# A two-helix binding face against an MmcQ/YjbR family protein

The target is an MmcQ/YjbR family DNA-binding protein from Cellulosilyticum: MIPREAIKEFCLTLPGAYLDYPFDEEWQALRIRENHKSFAFIFKHQGKLYVNVKCEPLKAQFLREMYLQIIPGYHMNKKHWNSIVVDEDLSEGLLWQLIKESHELVYPKKKVKKNE

The starting design is a 63-residue minibinder: NPYTLEDAYEDYEEYREDLLEQIAVARAEGDERDLRILLGMYKEARAEYEEAVRELAEEEAAQ

Modelled complex:
Amino acid sequence: MIPREAIKEFCLTLPGAYLDYPFDEEWQALRIRENHKSFAFIFKHQGKLYVNVKCEPLKAQFLREMYLQIIPGYHMNKKHWNSIVVDEDLSEGLLWQLIKESHELVYPKKKVKKNE
Amino acid sequence: NPYTLEDAYEDYEEYREDLLEQIAVARAEGDERDLRILLGMYKEARAEYEEAVRELAEEEAAQ
């Protein structure tokens, strides 16, 4: 089973990532310094470890149909967010991919400067 | 398929209504931890919506 510390450390390797505790001592928010938006949340609920990630709506629905570990985002906008249950059967590669994709969706888009 | 002000409003309003329902449940059940998280999510959702509206309005004005 992927440990919480490894998930946190992976998130913190992504551009601008920082750790915040906006709600309580347990819900970890992984945010981007550039816009202060969250791209992942790591928390425990009823003895299980969860990671919430943002996802394109059609892909979010597809993932829920494909993986038992992937469910509508707990306390999130369920059109755009999934919760991933971190159990012993969860593919580590899938988790990293989904976290990276969430970060890309949330990361601020910069406009081209006029002198380019 | 460009993301519009109407899309942003519909996404936000749907989520806001869902959060308000969950907040009401958390209050009725005395679930203080869940209530704190939900109120935080509500505040963040509103802030994100206001930012999205500002960004989309700037894009529209630049056309």

The site combines an aromatic patch (target F23, W27 and F41) with a loop running from Y74 to H80. The binder's first helix meets the loop, while its second covers the patch and pairs with target D24, E26 and R31. All structures and binding effects described here are computed rather than measured.

Mutations refer to the binder. Each trial is compared with the baseline, the best design up to that point.

## 1. M41L

M41L is predicted to be advantageous. The methionine lies against target F23, W27, F41 and M76; leucine keeps F23 and M76 and picks up H75, which binder I37 releases. A less flexible hydrophobic side chain may settle here more readily. L41 enters the baseline.

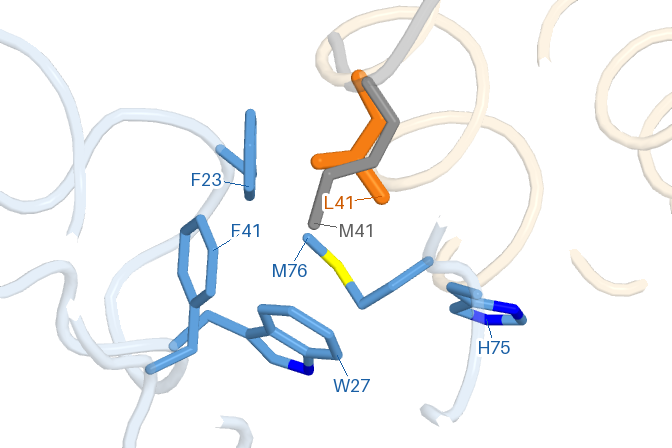
M41L beside target F23, W27, F41, H75 and M76, with the old side chain gray, the new one orange and target residues blue. Dashes in these pictures mark polar contacts in a single prediction; the description keeps to bonds found in a majority of the models.

## 2. D11K/Y15F/L41I

D11K/Y15F/L41I is predicted to diminish binding severely, and no reliable complex emerges. Lysine replaces an aspartate paired with target K79 and H80, phenylalanine lacks the hydroxyl that can bond to the target H75 backbone, and isoleucine reshapes a hydrophobic contact. Any of these could contribute.

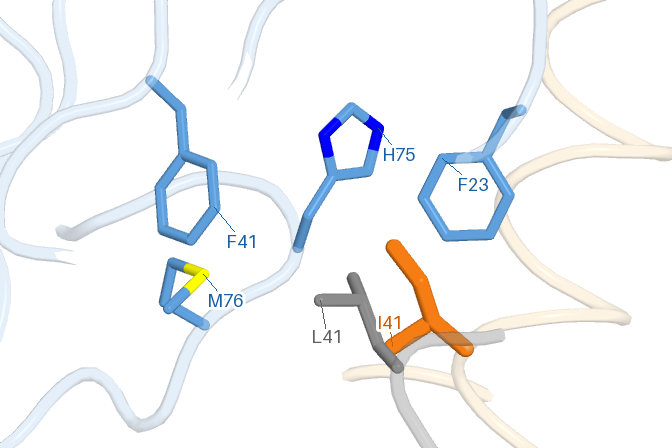
L41I with target F23, F41, H75 and M76.

## 3. L38Q/E44K

L38Q/E44K is predicted to be very damaging, leaving the binder's placement uncertain. Glutamine puts a polar group where leucine rests on target H75. Lysine replaces a salt bridge to target R31 with probable repulsion.

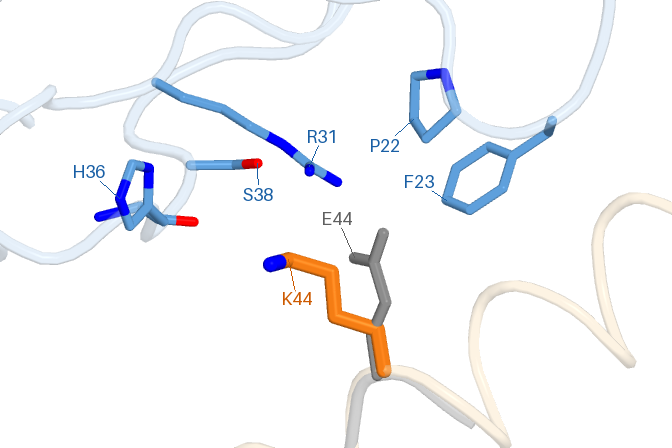
E44K, overlaid on the earlier design's pose, near target F23, R31 and S38.

## 4. I37L

I37L is predicted to diminish binding sharply. Like isoleucine, leucine touches target F23 and W27, and it adds H75, while binder R33 loses its salt bridge to target E26. These modest changes hardly explain the penalty, though isoleucine's branching may fit the aromatic rings better.

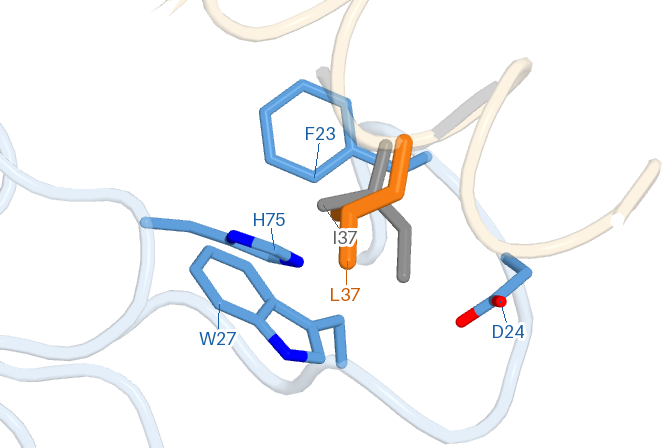
I37L beside target F23, W27 and H75.

## 5. R33N/I37K/L41D

For R33N/I37K/L41D, the predicted damage is severe, and no convincing pose remains. Asparagine cannot reproduce the salt bridges to target D24 and E26. The other two mutations bring charges onto the aromatic patch, where shedding water is probably costly.

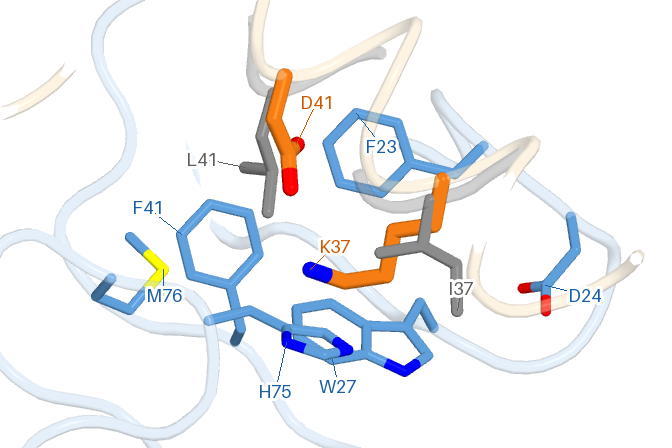
I37K and L41D, overlaid on the earlier design's pose, near target F23, W27, F41 and M76.

## 6. Y15Q/I37L

Y15Q/I37L is also predicted to be highly damaging, with no dependable binding mode. Glutamine removes the ring that lies on target M76 and N77. Since I37L is costly alone, the share due to Y15Q is unclear.

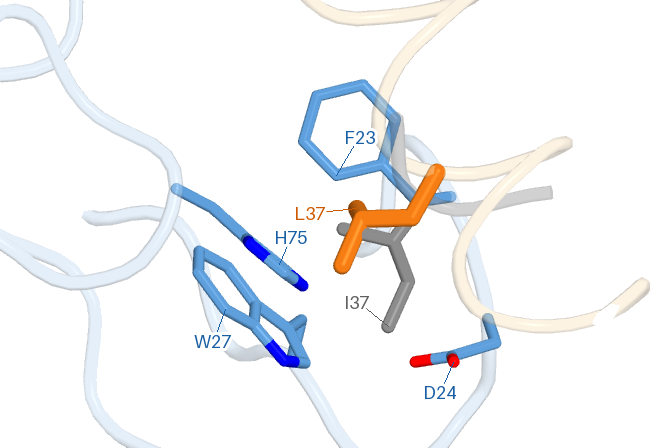
I37L near target F23, D24, W27 and H75.

## 7. R33Q/G40I

R33Q/G40I is predicted to diminish binding. Glutamine trades salt bridges with target D24 and E26 for a hydrogen bond to D24. Isoleucine covers target F23, which glycine only grazes, and binder E51 gains a salt bridge to target K37, but L41 loses target M76. The lost charge pairs may outweigh the gains.

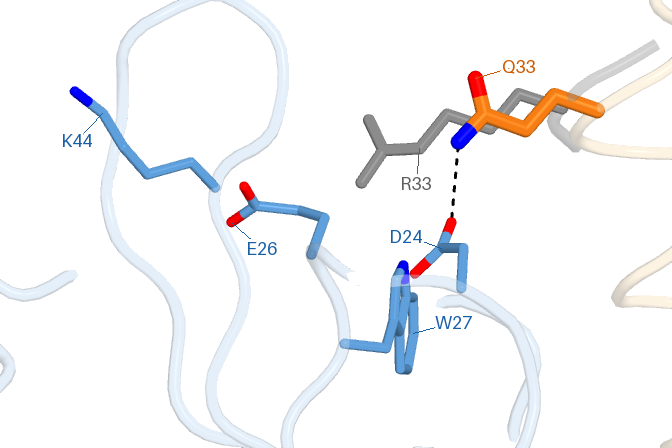
R33Q beside target D24, E26 and W27.

## 8. E44L/A52T

E44L/A52T is predicted to boost binding greatly. Leucine gives up the salt bridge to target R31 but keeps F23 and adds F41. Threonine hydrogen-bonds to target K37, where alanine has no lasting contact. Binder E48 also gains hydrogen bonds to target S38, and E51 meets target N35.

The benefit plausibly comes from wider coverage of the aromatic patch and the neighboring strand, though neither mutation is tested alone. Both join the baseline.

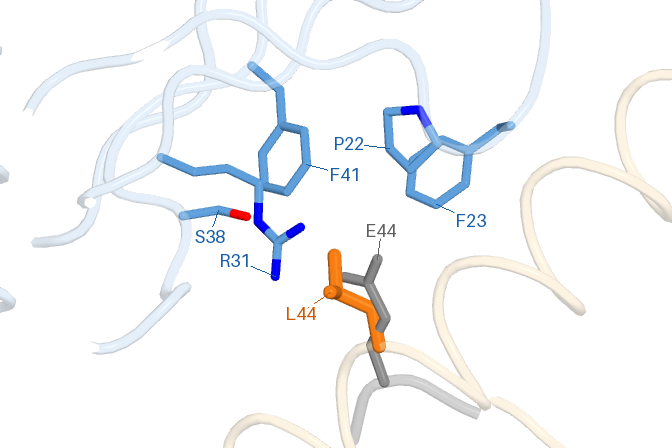
E44L with target F23, R31, S38 and F41.

## 9. D11N/E14V/L38D

D11N/E14V/L38D is predicted to be deeply damaging, and the complex becomes uncertain. Asparagine removes the charge facing target K79, and aspartate replaces the hydrophobic contact with target H75. Binder E14 has no persistent partner to lose, although valine is less suited to a helix.

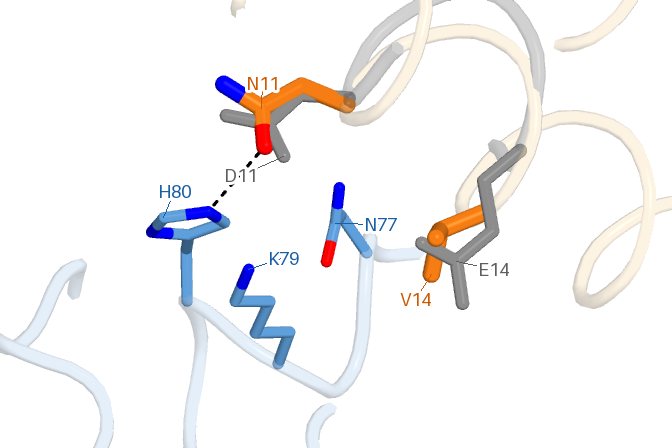
D11N and E14V near target N77, K79 and H80.

## 10. D18E/E48D/E55K

A steep drop in binding is predicted for D18E/E48D/E55K. The longer E18 lies against target K78, but the shorter D48 loses target K37 and S38, and K55 loses N35 and K37. The binder shifts, breaking its hydrogen bonds from D11 to target H80 and from Q22 to target H75. Both reach and charge appear to matter along the strand.

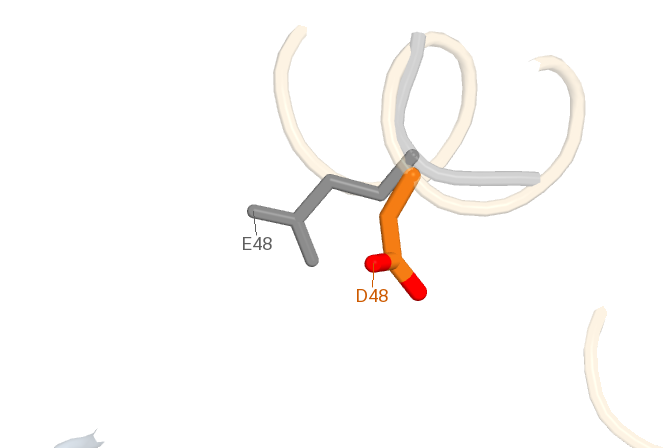
E48D, with the old binder overlaid on the new pose and no target residue near enough to draw.

## 11. E55R

E55R alone is predicted to diminish binding substantially. Glutamate hydrogen-bonds to target N35 and pairs with K37, whereas arginine bonds to the target E34 backbone instead. Binder Q22 and D34 gain loop contacts, but the distant D11 loses several, including its salt bridge to target K79. An acid facing target K37 may help position the whole binder.

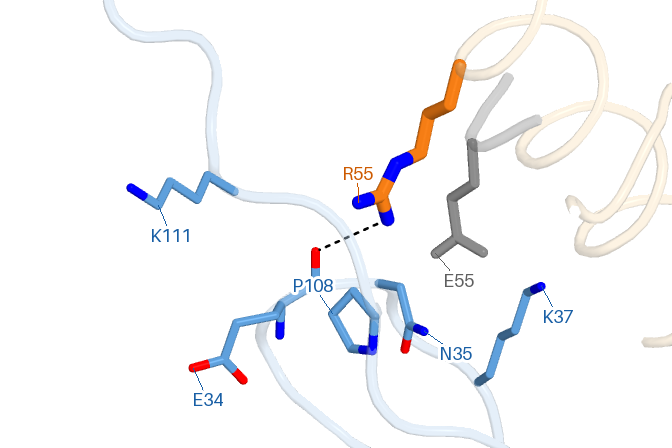
E55R beside target E34, N35 and K37.

## 12. D11E/L44E

D11E/L44E is predicted to be strongly damaging. The longer acid at position 11 keeps target K79 but loses N77 and H80. Glutamate at 44 recovers the salt bridge to target R31 at the expense of F41, and the contacts of binder E48 with target S38 and of E51 with target N35 disappear. Salt bridges alone seem a poor substitute for close fit.

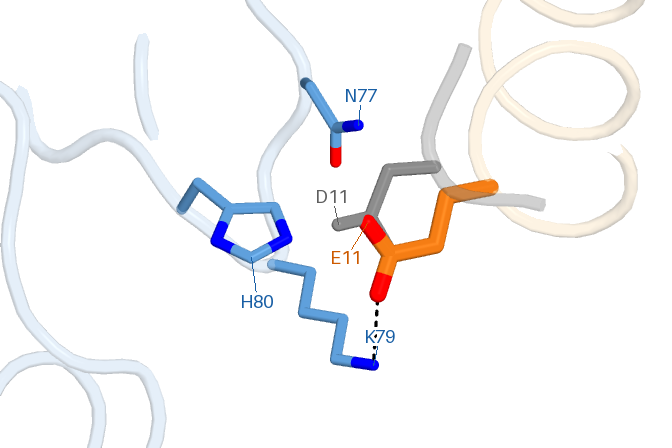
D11E with target N77, K79 and H80.

## 13. E51Y

Binding is predicted to diminish with E51Y. Glutamate lies along target N35 and K37; tyrosine keeps N35 and bonds to the target E34 backbone, but leaves K37. Binder E55 also loses its hydrogen bond to target N35. The bulky ring may disturb this polar cluster, despite contacts gained elsewhere.

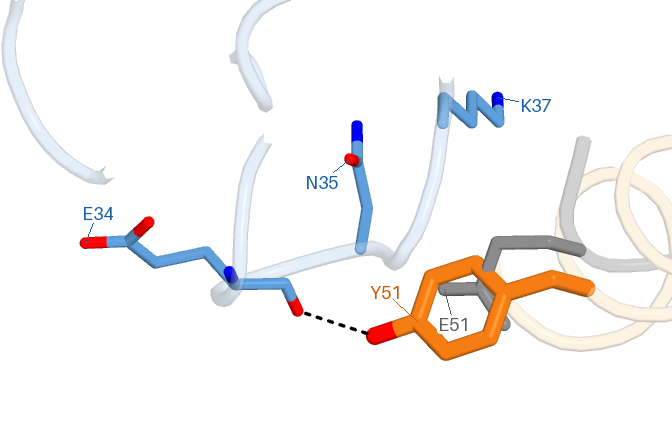
E51Y beside target E34, N35 and K37.

## 14. R36W/L38Q

R36W/L38Q is predicted to be severely damaging, with no trustworthy pose. Tryptophan adds bulk where arginine only brushes target F23, and glutamine again replaces the leucine on target H75. Every variant with a polar residue at 38 fares badly, but each carries other mutations too.

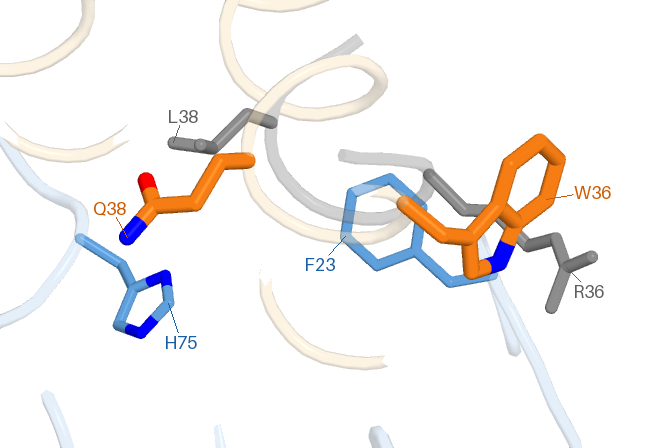
L38Q and R36W near target F23 and H75.

## 15. D11G

D11G is predicted to diminish binding drastically. Aspartate engages target N77, K79 and H80, while glycine merely skims N77 and may also loosen the helix. New bonds from binder D34 to target Y74 and from R36 to target D24 do not compensate. This single mutation supports D11 as an anchor.

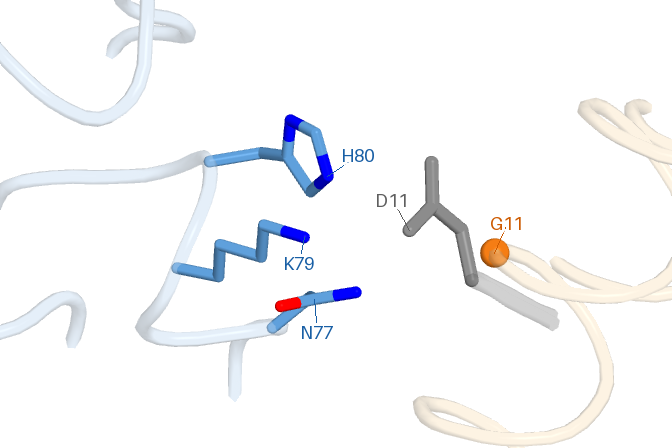
D11G beside target N77, K79 and H80.

## 16. Y15W/E51V/E59A

Y15W/E51V/E59A is predicted to be advantageous. Tryptophan preserves tyrosine's hydrogen bond to the target H75 backbone and its packing on M76 and N77. Valine stays against target K37 but leaves N35, and alanine drops a glancing contact with target K111. No new contact explains the gain, though the larger ring may cover the loop better. All three mutations are kept.

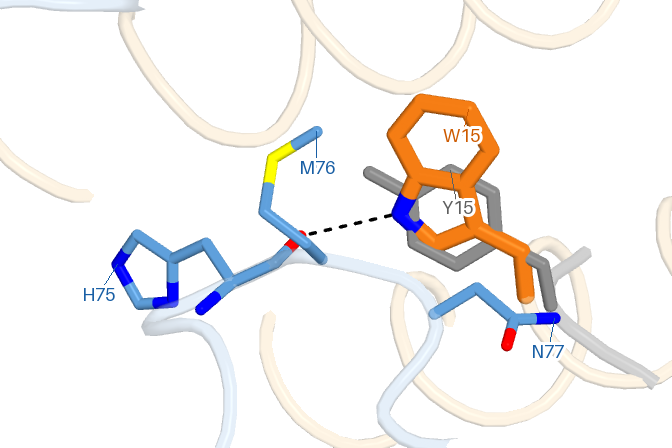
Y15W with target H75, M76 and N77.

## The final design

The best design carries Y15W/M41L/E44L/E51V/A52T/E59A. Its interface is modelled with confidence, and it is predicted to bind far better than the starting design.

Final sequence: NPYTLEDAYEDYEEWREDLLEQIAVARAEGDERDLRILLGLYKLARAEYEVTVRELAEAEAAQ

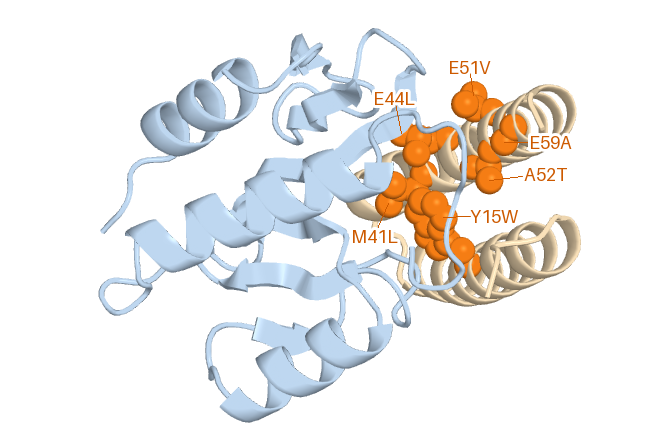
The final complex, with the target pale blue, the binder pale orange and side chains that differ from the start as orange spheres.

## What the target asks of a binder

The predictions favor a hydrophobic center on the second helix: binder I37, L41 and L44 over the target's aromatic patch, with L38 on target H75. Shape matters, since leucine is preferred to methionine at 41 but is a poor replacement for isoleucine at 37.

Around this center, they favor complementary polar groups. Binder D11 anchors the loop at target N77, K79 and H80, and an aromatic hydrogen-bond donor at 15 lies beside target H75 and M76. Binder R33 pairs with target D24 and E26, while E48, T52 and E55 engage target N35, K37 and S38.

The clearest changes to avoid are removing the side chain at 11, reversing the charge at 55, and placing leucine at 37 or tyrosine at 51. Combined mutations also argue, less directly, against polar residues in the hydrophobic center, a neutral residue at 33, and altering the length of the acids at 11 and 48.